# Reading a nanobody interface on the DVL-3 DIX domain

A loop proline, with a leucine on either side, is the landmark of this site on the DIX domain of human Dishevelled homolog DVL-3, a Wnt signalling protein. The site also takes in nearby strands and a short helix.

Target sequence: MGETKIIYHLDGQETPYLVKLPLPAERVTLADFKGVLQRPSYKFFFKSMDDDFGVVKEEISDDNAKLPCFNGRVVSWLVSAE

Starting nanobody (VHH) sequence: QVQLVESGGGLVQPGGSLRLSCAASGFIFKYNAMTWVRQAPGKGPEWIAVIFPSGSTDRTDSTKGRFTISRDNAKNTLYLQMTSLKPEDTALYYCAKFTLPSLPGGFPYRGPGTQVTVSS

Predicted starting complex, target first:
């Protein structure tokens, strides 16, 4: 089984957390990431590639969605929802 | 108030089978990744397997092909099906929430465990 590195920033913190999930990058979903965080009030943004803009922060809210991954890394920003 | 209670351990002969259960309460089971860990006498904890909310699983090489992790979200229950048991599988088996950060030496949301003893 492969491994996926997830780099995530909490609420705009400059220094992110690095964690490793024992799942191949092509199978990791938002539900899987949420399932190890216990953060029910966050919005989840991911580094993604837009055809026109290039690199963007894309909000993903579908639990079944596969997470965008670049060079074996998922890069995320978690923003507190009010 | 996370509570995890393991059962199904016991004494079994080499080559035998056991099914371990872990009853969960105090959290929304289906939203959480869950794991089985074992600890043999005089050794540190050994991670065995994990199952994620998507249903994806991973397992350690030493038990691959013999142990299967599964879950029943309607019953809030985690399972470990063990077959072809060997004396080296003798250990205290416990379930835990698989949460971040991953702690190399421990699993802070764990049950008390169920003893599995494989002996002639």
């Amino acid at each position: 089984m492969g491994e996926t590195k997830i780099i995530y920033h909490l609420d705009g913190q400059e220094t992110p957390y690095l964690v490793k999930l024992p799942l191949p990058a092509e199978r990791v979903t938002l539900a899987d990431f949420k399932g190890v965080l216990q953060r029910p009030s966050y919005k989840f943004f991911f580094k993604s590639m837009d055809d026109d803009f290039g690199v963007v922060k894309e909000e993903i809210s579908d639990d079944n969605a596969k997470l965008p991954c670049f060079n074996g890394r998922v890069v995320s920003w978690l923003v507190s929802a009010e | 108030q996370v509570q995890l209670v393991e059962s199904g351990g016991g004494l079994v002969q080499p080559g035998g089978s056991l099914r371990l259960s872990c009853a969960a309460s105090g959290f929304i089971f289906k939203y959480n990744a869950m794991t089985w860990v074992r600890q043999a006498p005089g050794k540190g904890p050994e991670w065995i397997a994990v199952i994620f909310p998507s249903g994806s699983t991973d397992r350690t090489d030493s038990t691959k092909g013999r142990f299967t992790i599964s879950r029943d979200n309607a019953k809030n229950t985690l399972y470990l099906q063990m077959t072809s048991l060997k004396p080296e599988d003798t250990a205290l088996y416990y379930c835990a929430k698989f949460t971040l950060p991953s702690l190399p030496g421990g699993f802070p949301y764990r049950g008390p465990g169920t003893q599995v003893t494989v002996s002639s």

Every structure and outcome here is computed, so the verdicts reflect predicted interface quality and no measured affinity. Numbering is sequential along each chain and follows no antibody scheme. Target residues are always marked as such; all others belong to the nanobody, whose binding loops are CDR1, CDR2 and CDR3. Each round modifies the incumbent, the best design so far, and is compared with it.

## CDR2 and CDR3 at the target helix

Round 1. What does F52W, in CDR2, do to computed binding?

Prediction: It goes down, and the starting design stays. F52 rests against target P22, L23, D32 and V36, whereas the tryptophan variant cannot be placed reliably. The larger indole may not fit between the proline loop and the helix.

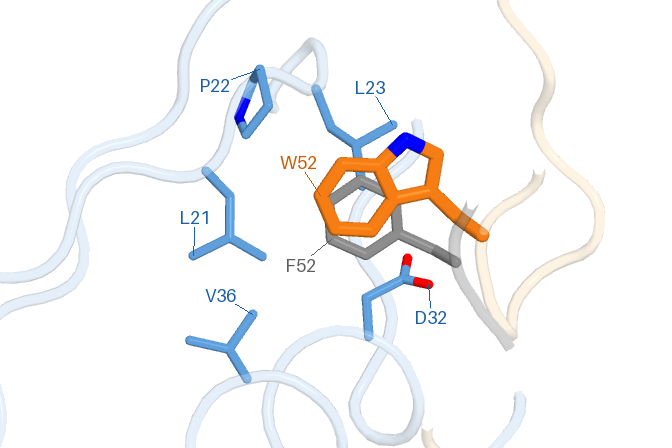
F52W is shown with the old side chain in gray, the new one in orange, and target L21, P22, L23, D32 and V36 in blue. Each close-up shows one of several predicted models, with close polar atoms joined by dashes; some don't hold up in repeat predictions, and the text doesn't count them.

Round 2. How do A33I, F52Y and L100D, one in each CDR, fare together?

Prediction: The variant scores below the incumbent. Originally, A33 and L100 form backbone hydrogen bonds with target G35 and V36 respectively, and L100 lies against target V19, V36 and L37. The variant has no dependable pose. Aspartate plausibly suits that nonpolar patch poorly, but its effect is not isolated.

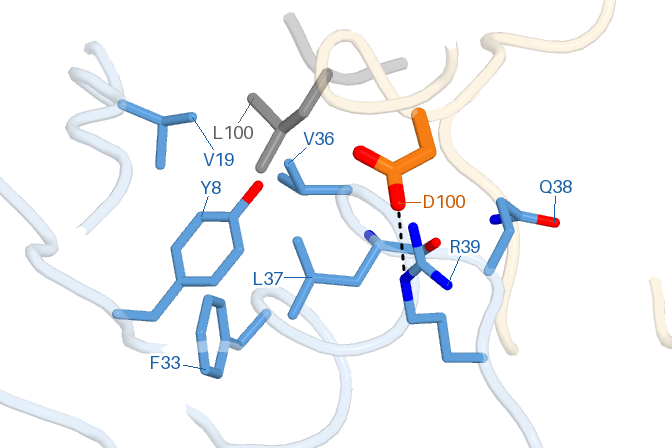
L100D is shown with target V19, V36, L37 and their neighbours.

Round 3. What follows from T57S in CDR2 with T99V and L100S in CDR3?

Prediction: This is a poorer predicted binder. T57 only grazes the target, while T99 meets target Q38 and L100 covers the nonpolar patch. The variant's placement is uncertain, and either the loss of threonine's hydroxyl or a small polar residue at 100 could contribute.

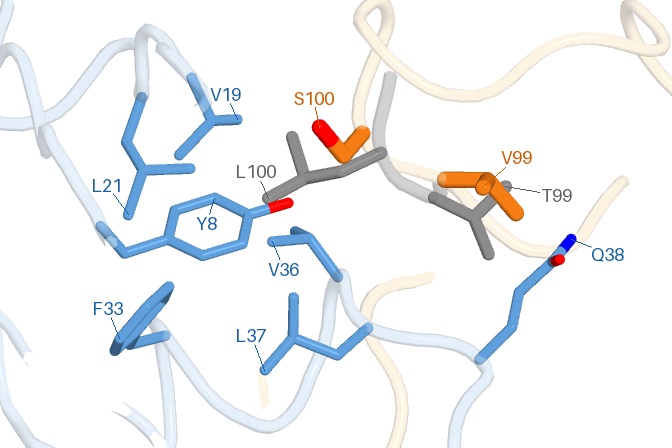
L100S and T99V appear beside target V19, V36, L37 and Q38.

## Around the target's proline loop

Round 4. Where does V50W in CDR2, with F98M and S102D in CDR3, rank?

Prediction: It scores above the incumbent, and all three substitutions carry forward. V50 hardly reaches target P22, but W50 lies against target M1 and P22 and hydrogen-bonds to the proline's backbone. M98 keeps the contact with target P22 but not V36, and D102 brushes target Q38. Elsewhere, Y109 gains a hydrogen bond to target Q38, and D58 leaves the proline. Fuller packing at 50 may help, though credit cannot be divided.

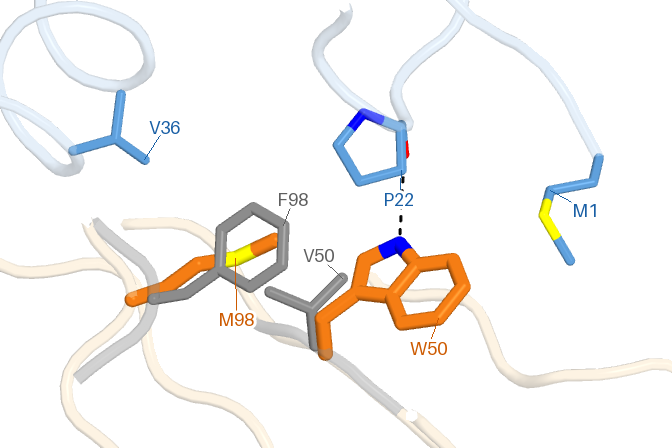
F98M and V50W are shown with target M1, P22 and V36.

Round 5. How does D58W, in CDR2, compare?

Prediction: It is superior by the score and becomes the incumbent. D58 touches target M1, whereas W58 settles against target P22. Aromatic faces pair well with proline rings, which may outweigh the loss of the hydrogen bonds from W50 and Y109.

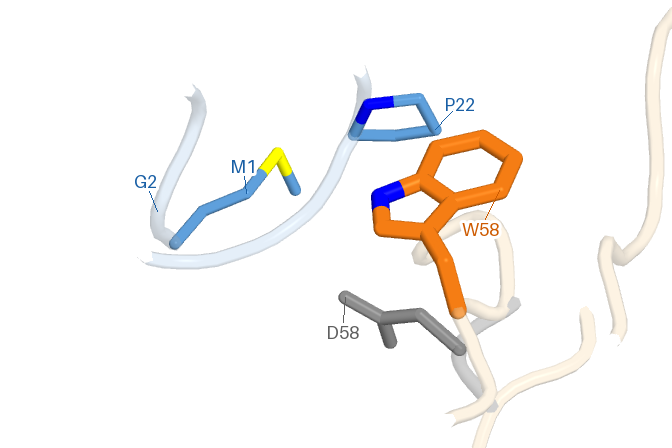
D58W appears with target M1, G2 and P22.

Round 6. What happens when F52Y and W58Y accompany P101L in CDR3?

Prediction: Computed binding goes down. Y52 keeps the contacts of F52 and adds target V36, and Y58 still meets target P22. However, P101 touches target Y17 and hydrogen-bonds through its backbone to target Y8, while L101 merely skims target Q38. L100 also loses target Y8. Withdrawal from the strands is one possible cause.

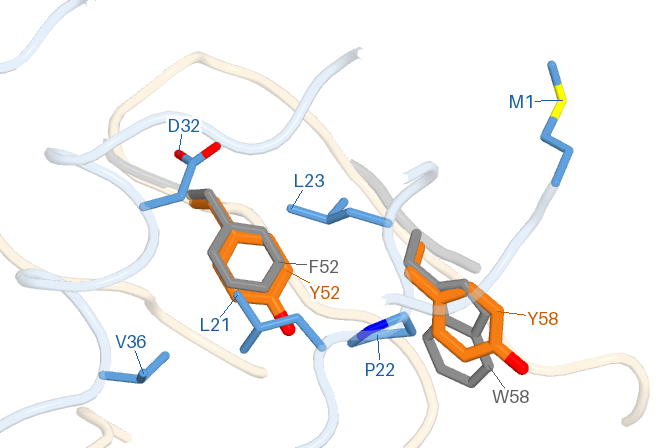
F52Y and W58Y are drawn with target P22, L23, D32 and V36.

Round 7. What if F52Y and W58Y come with F107D in CDR3 instead?

Prediction: The variant scores far below the incumbent. Y58 stays on target P22, but Y52 trades that contact for target V36, and W50 loses the proline too. F107 grazes target Q38, while D107 makes no lasting contact. Reduced cover of the proline may matter, as may an altered CDR3 shape.

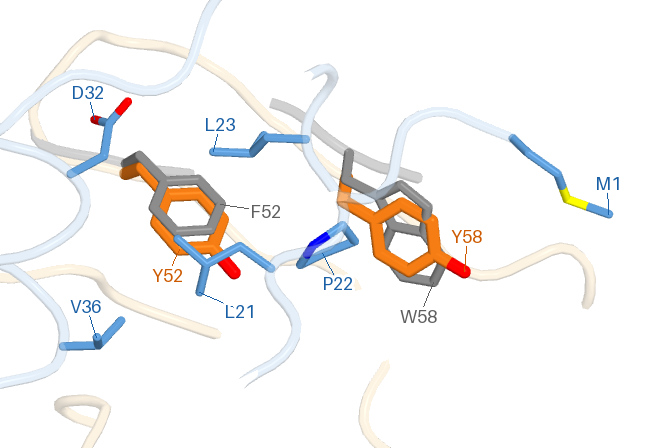
F52Y and W58Y are shown near target L21, P22, L23, D32 and V36.

Round 8. How does F52L fare alongside T99I and G106F in CDR3?

Prediction: It is far inferior by the score, and no trustworthy complex emerges. The substitutions remove the ring between target P22, L23 and D32, take away a hydroxyl beside target Q38, and add bulk at a glycine on the fringe. Lost packing or restricted loop geometry could be responsible.

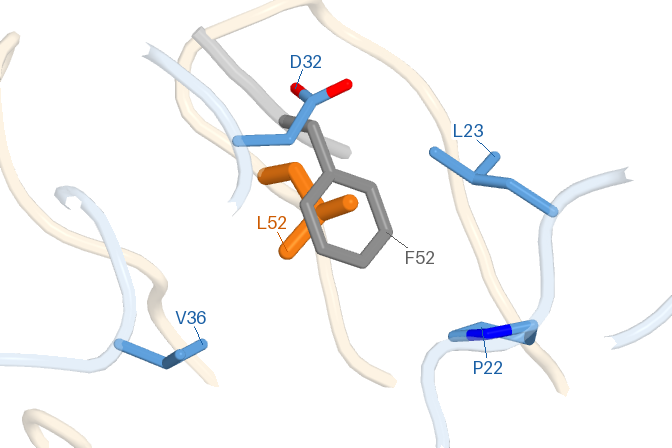
F52L appears among target P22, L23, D32 and V36.

## CDR2 beside the target's aspartate

Round 9. What is the effect of F52Y, S54R and G106D?

Prediction: Computed binding goes down sharply. S54, in CDR2, hydrogen-bonds to target D32 through both backbone and side chain. Arginine might seem a natural partner for aspartate, yet the variant has no reliable pose. A long side chain may spoil this close-range geometry, although the changes at the packed F52 and peripheral G106 cloud the inference.

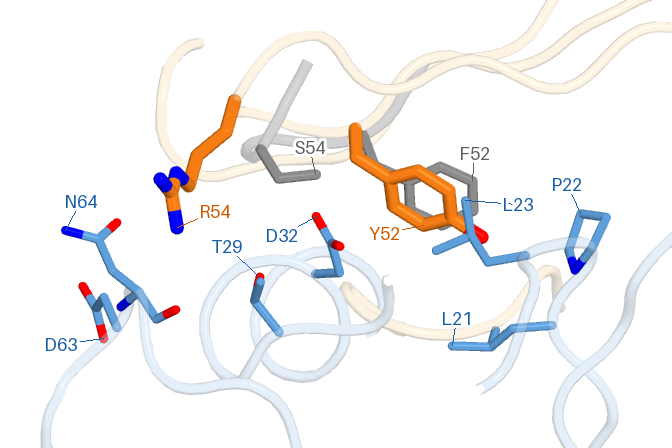
F52Y and S54R are laid onto the earlier design's pose, near target P22, L23, T29 and D32.

Round 10. Where do W50Y, S54H and T99Q leave the design?

Prediction: It is a much poorer predicted binder. The replaced residues meet target P22, D32 and Q38 respectively, so three parts of the interface change at once. The new arrangement is too uncertain to read, but histidine may be unable to copy serine's compact hydrogen bonding.

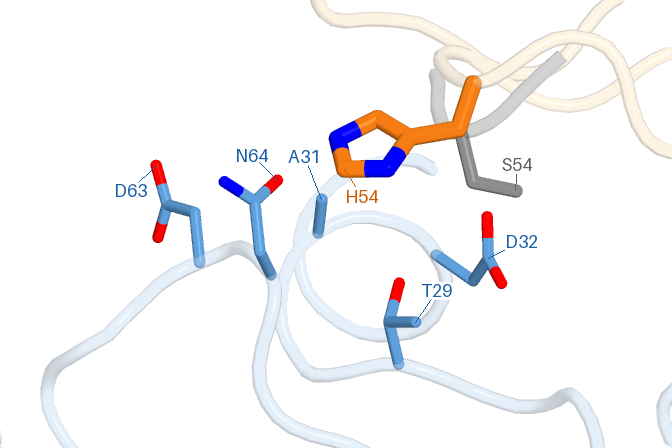
S54H is shown with target T29, A31, D32, D63 and N64.

## The strand face and the proline loop

Round 11. How does P101E, in CDR3, perform alone?

Prediction: It is inferior by the score. P101 engages target Y8 and Y17. E101 instead forms a salt bridge with target R39 and hydrogen bonds to target Y42 and the backbone of target Q38 and R39. These polar contacts apparently fail to make up for proline's strand contacts or its stiffening of the loop.

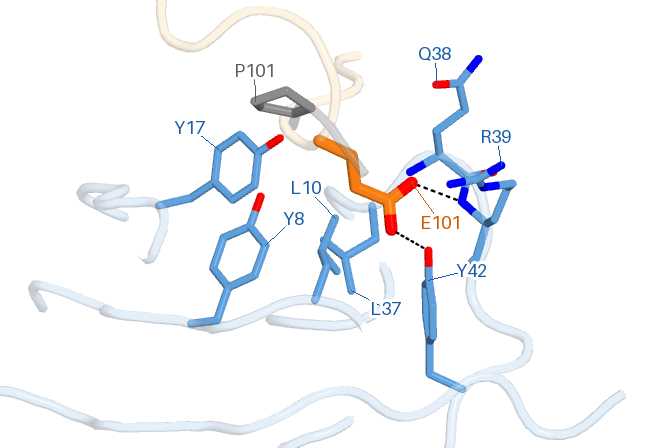
P101E appears with target Y8, Y17, Q38, R39 and Y42.

Round 12. What does W50L do in CDR2?

Prediction: Computed binding is essentially unchanged, and W50 stays. Leucine rests against target P22 just as tryptophan does, suggesting that this position can work without an aromatic ring.

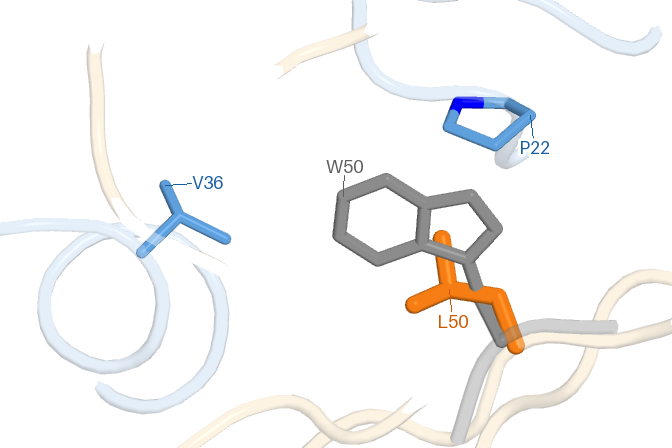
W50L is drawn beside target P22 and V36.

## CDR3 and the nonpolar patch

Round 13. How does L100F compare with the incumbent?

Prediction: It is a better predicted binder and is carried forward. F100 keeps the packing against target V19 and V36 and the backbone bond to the latter. It gains target L21 while giving up target Y8, L37 and a hydrogen bond to target Q38. The ring may fit the patch more snugly.

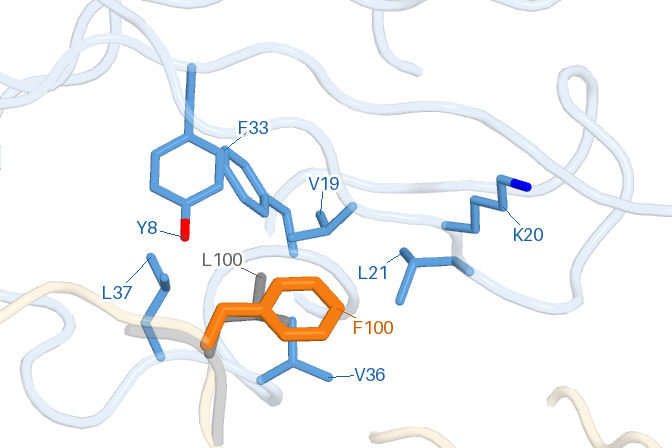
L100F is shown with target Y8, V19, L21, V36 and L37.

Round 14. What follows from F100I?

Prediction: The variant scores below the incumbent. I100 keeps the backbone bond to target V36 but exchanges target V19 and L21 for target Y8 and L37. P101 loses target Y17, and D102 loses target L10 and a hydrogen bond to target Y42, so the loop may sit less favorably.

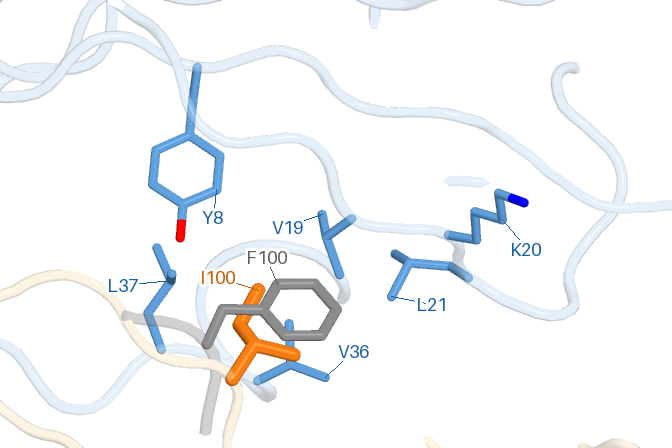
F100I appears with target Y8, V19, L21, V36 and L37.

Round 15. And what follows from F100V?

Prediction: It scores about level with the incumbent, which keeps F100. V100 holds the backbone bond and packs against target V19 and L37 in place of target V19, L21 and V36, while D102 loses target L37 and Y42. Size alone cannot order this position, and the contacts do not fully explain why valine matches phenylalanine.

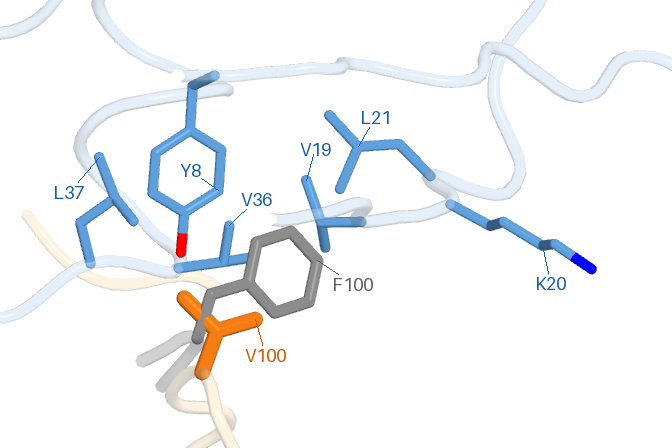
F100V is drawn with target Y8, V19, L21, V36 and L37.

Round 16. What do D102S, L103F and P104R do further along CDR3?

Prediction: Computed binding goes up, and all three are kept. D102 has packing or hydrogen bonds with target L10, L37, Q38, R39 and Y42, L103 touches target Q38 and R39, and P104 has no steady partner. None of their replacements holds a contact. F100 gains a backbone bond with target Q38 but loses target L21, P53 loses target G35, and P101 loses its bond to target Y8. A more comfortable loop conformation is possible, but the contacts leave the gain largely unexplained.

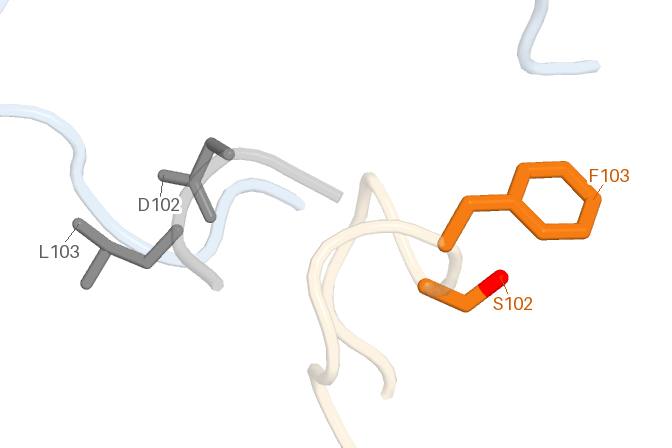
D102S and L103F are shown with the old binder laid onto the new pose and no target residue close enough to draw.

## CDR1 and CDR2 between helix and loop

Round 17. How does Y31S in CDR1 fare with W50S and P53S in CDR2?

Prediction: The combination is far inferior by the score. In the incumbent, Y31 brushes target G35, W50 covers target P22, and P53 lies against target A31 and D32. The variant finds no convincing placement, perhaps because the serines remove both nonpolar surface and loop rigidity.

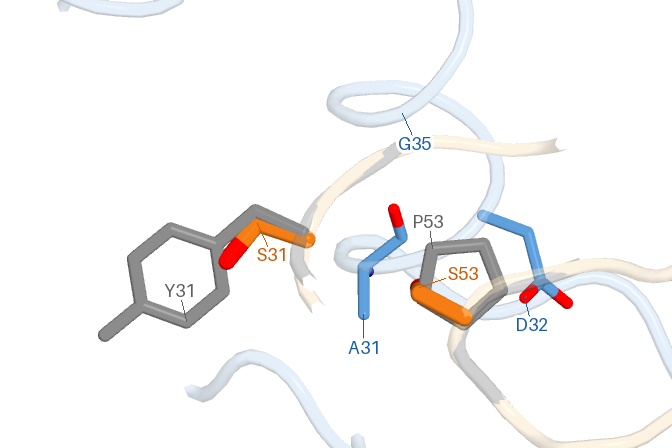
P53S and Y31S are laid onto the earlier design's pose beside target A31, D32 and G35.

Round 18. What does W50R do on its own?

Prediction: It scores far below the incumbent. W50 sits against target P22, whereas the arginine variant cannot be positioned with confidence. Since leucine is tolerated here in round 12, charge in a nonpolar contact is a likelier cause than loss of the ring.

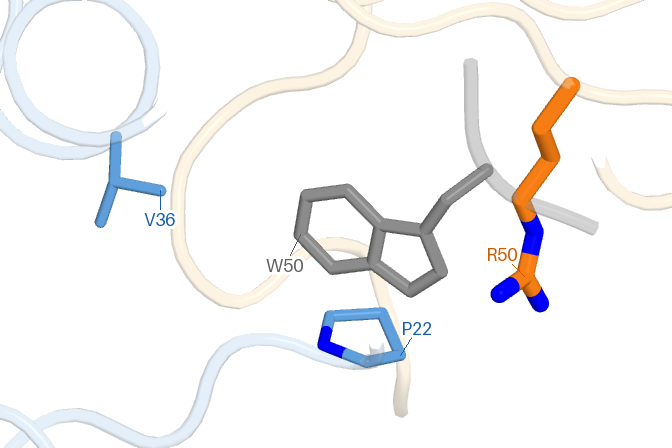
W50R appears beside target P22 and V36.

## The whole interface

The best design overall is the incumbent from round 16, a far better predicted binder than the start, with a confidently modelled interface. It carries V50W, D58W, F98M, L100F, L103F and P104R, and position 102 is back to serine.

Final sequence: QVQLVESGGGLVQPGGSLRLSCAASGFIFKYNAMTWVRQAPGKGPEWIAWIFPSGSTWRTDSTKGRFTISRDNAKNTLYLQMTSLKPEDTALYYCAKMTFPSFRGGFPYRGPGTQVTVSS

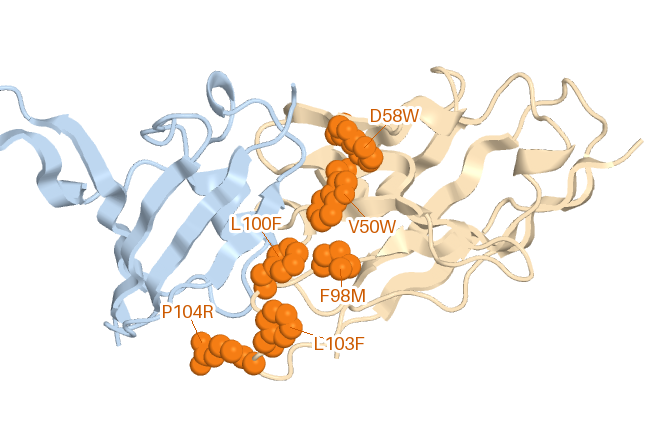
The final complex shows the target in pale blue, the binder in pale orange, and side chains that differ from the start as orange spheres.

## What this target wants from a binder

The predictions favor nonpolar cover for target P22: tryptophan or leucine at 50, phenylalanine at 52 and tryptophan at 58. Along the helix, the favored design keeps the A33 backbone bond to target G35, the packing of P53, and a small S54 hydrogen-bonded to target D32, though none of these is tested alone.

In CDR3, the predictions favor phenylalanine or valine at 100, packed against target V19 with its backbone paired to target V36. On either side, the favored design retains T99 at target Q38 and P101 on target Y17. Positions 102 to 104 need no steady target contact.

The clearest things to avoid, by the score, are arginine at 50, tryptophan at 52, isoleucine in place of F100 and glutamate at 101. Tyrosine or leucine at 52, bulky residues at 54 and polar residues at 100 also look unfavorable, but that evidence comes only from combined substitutions.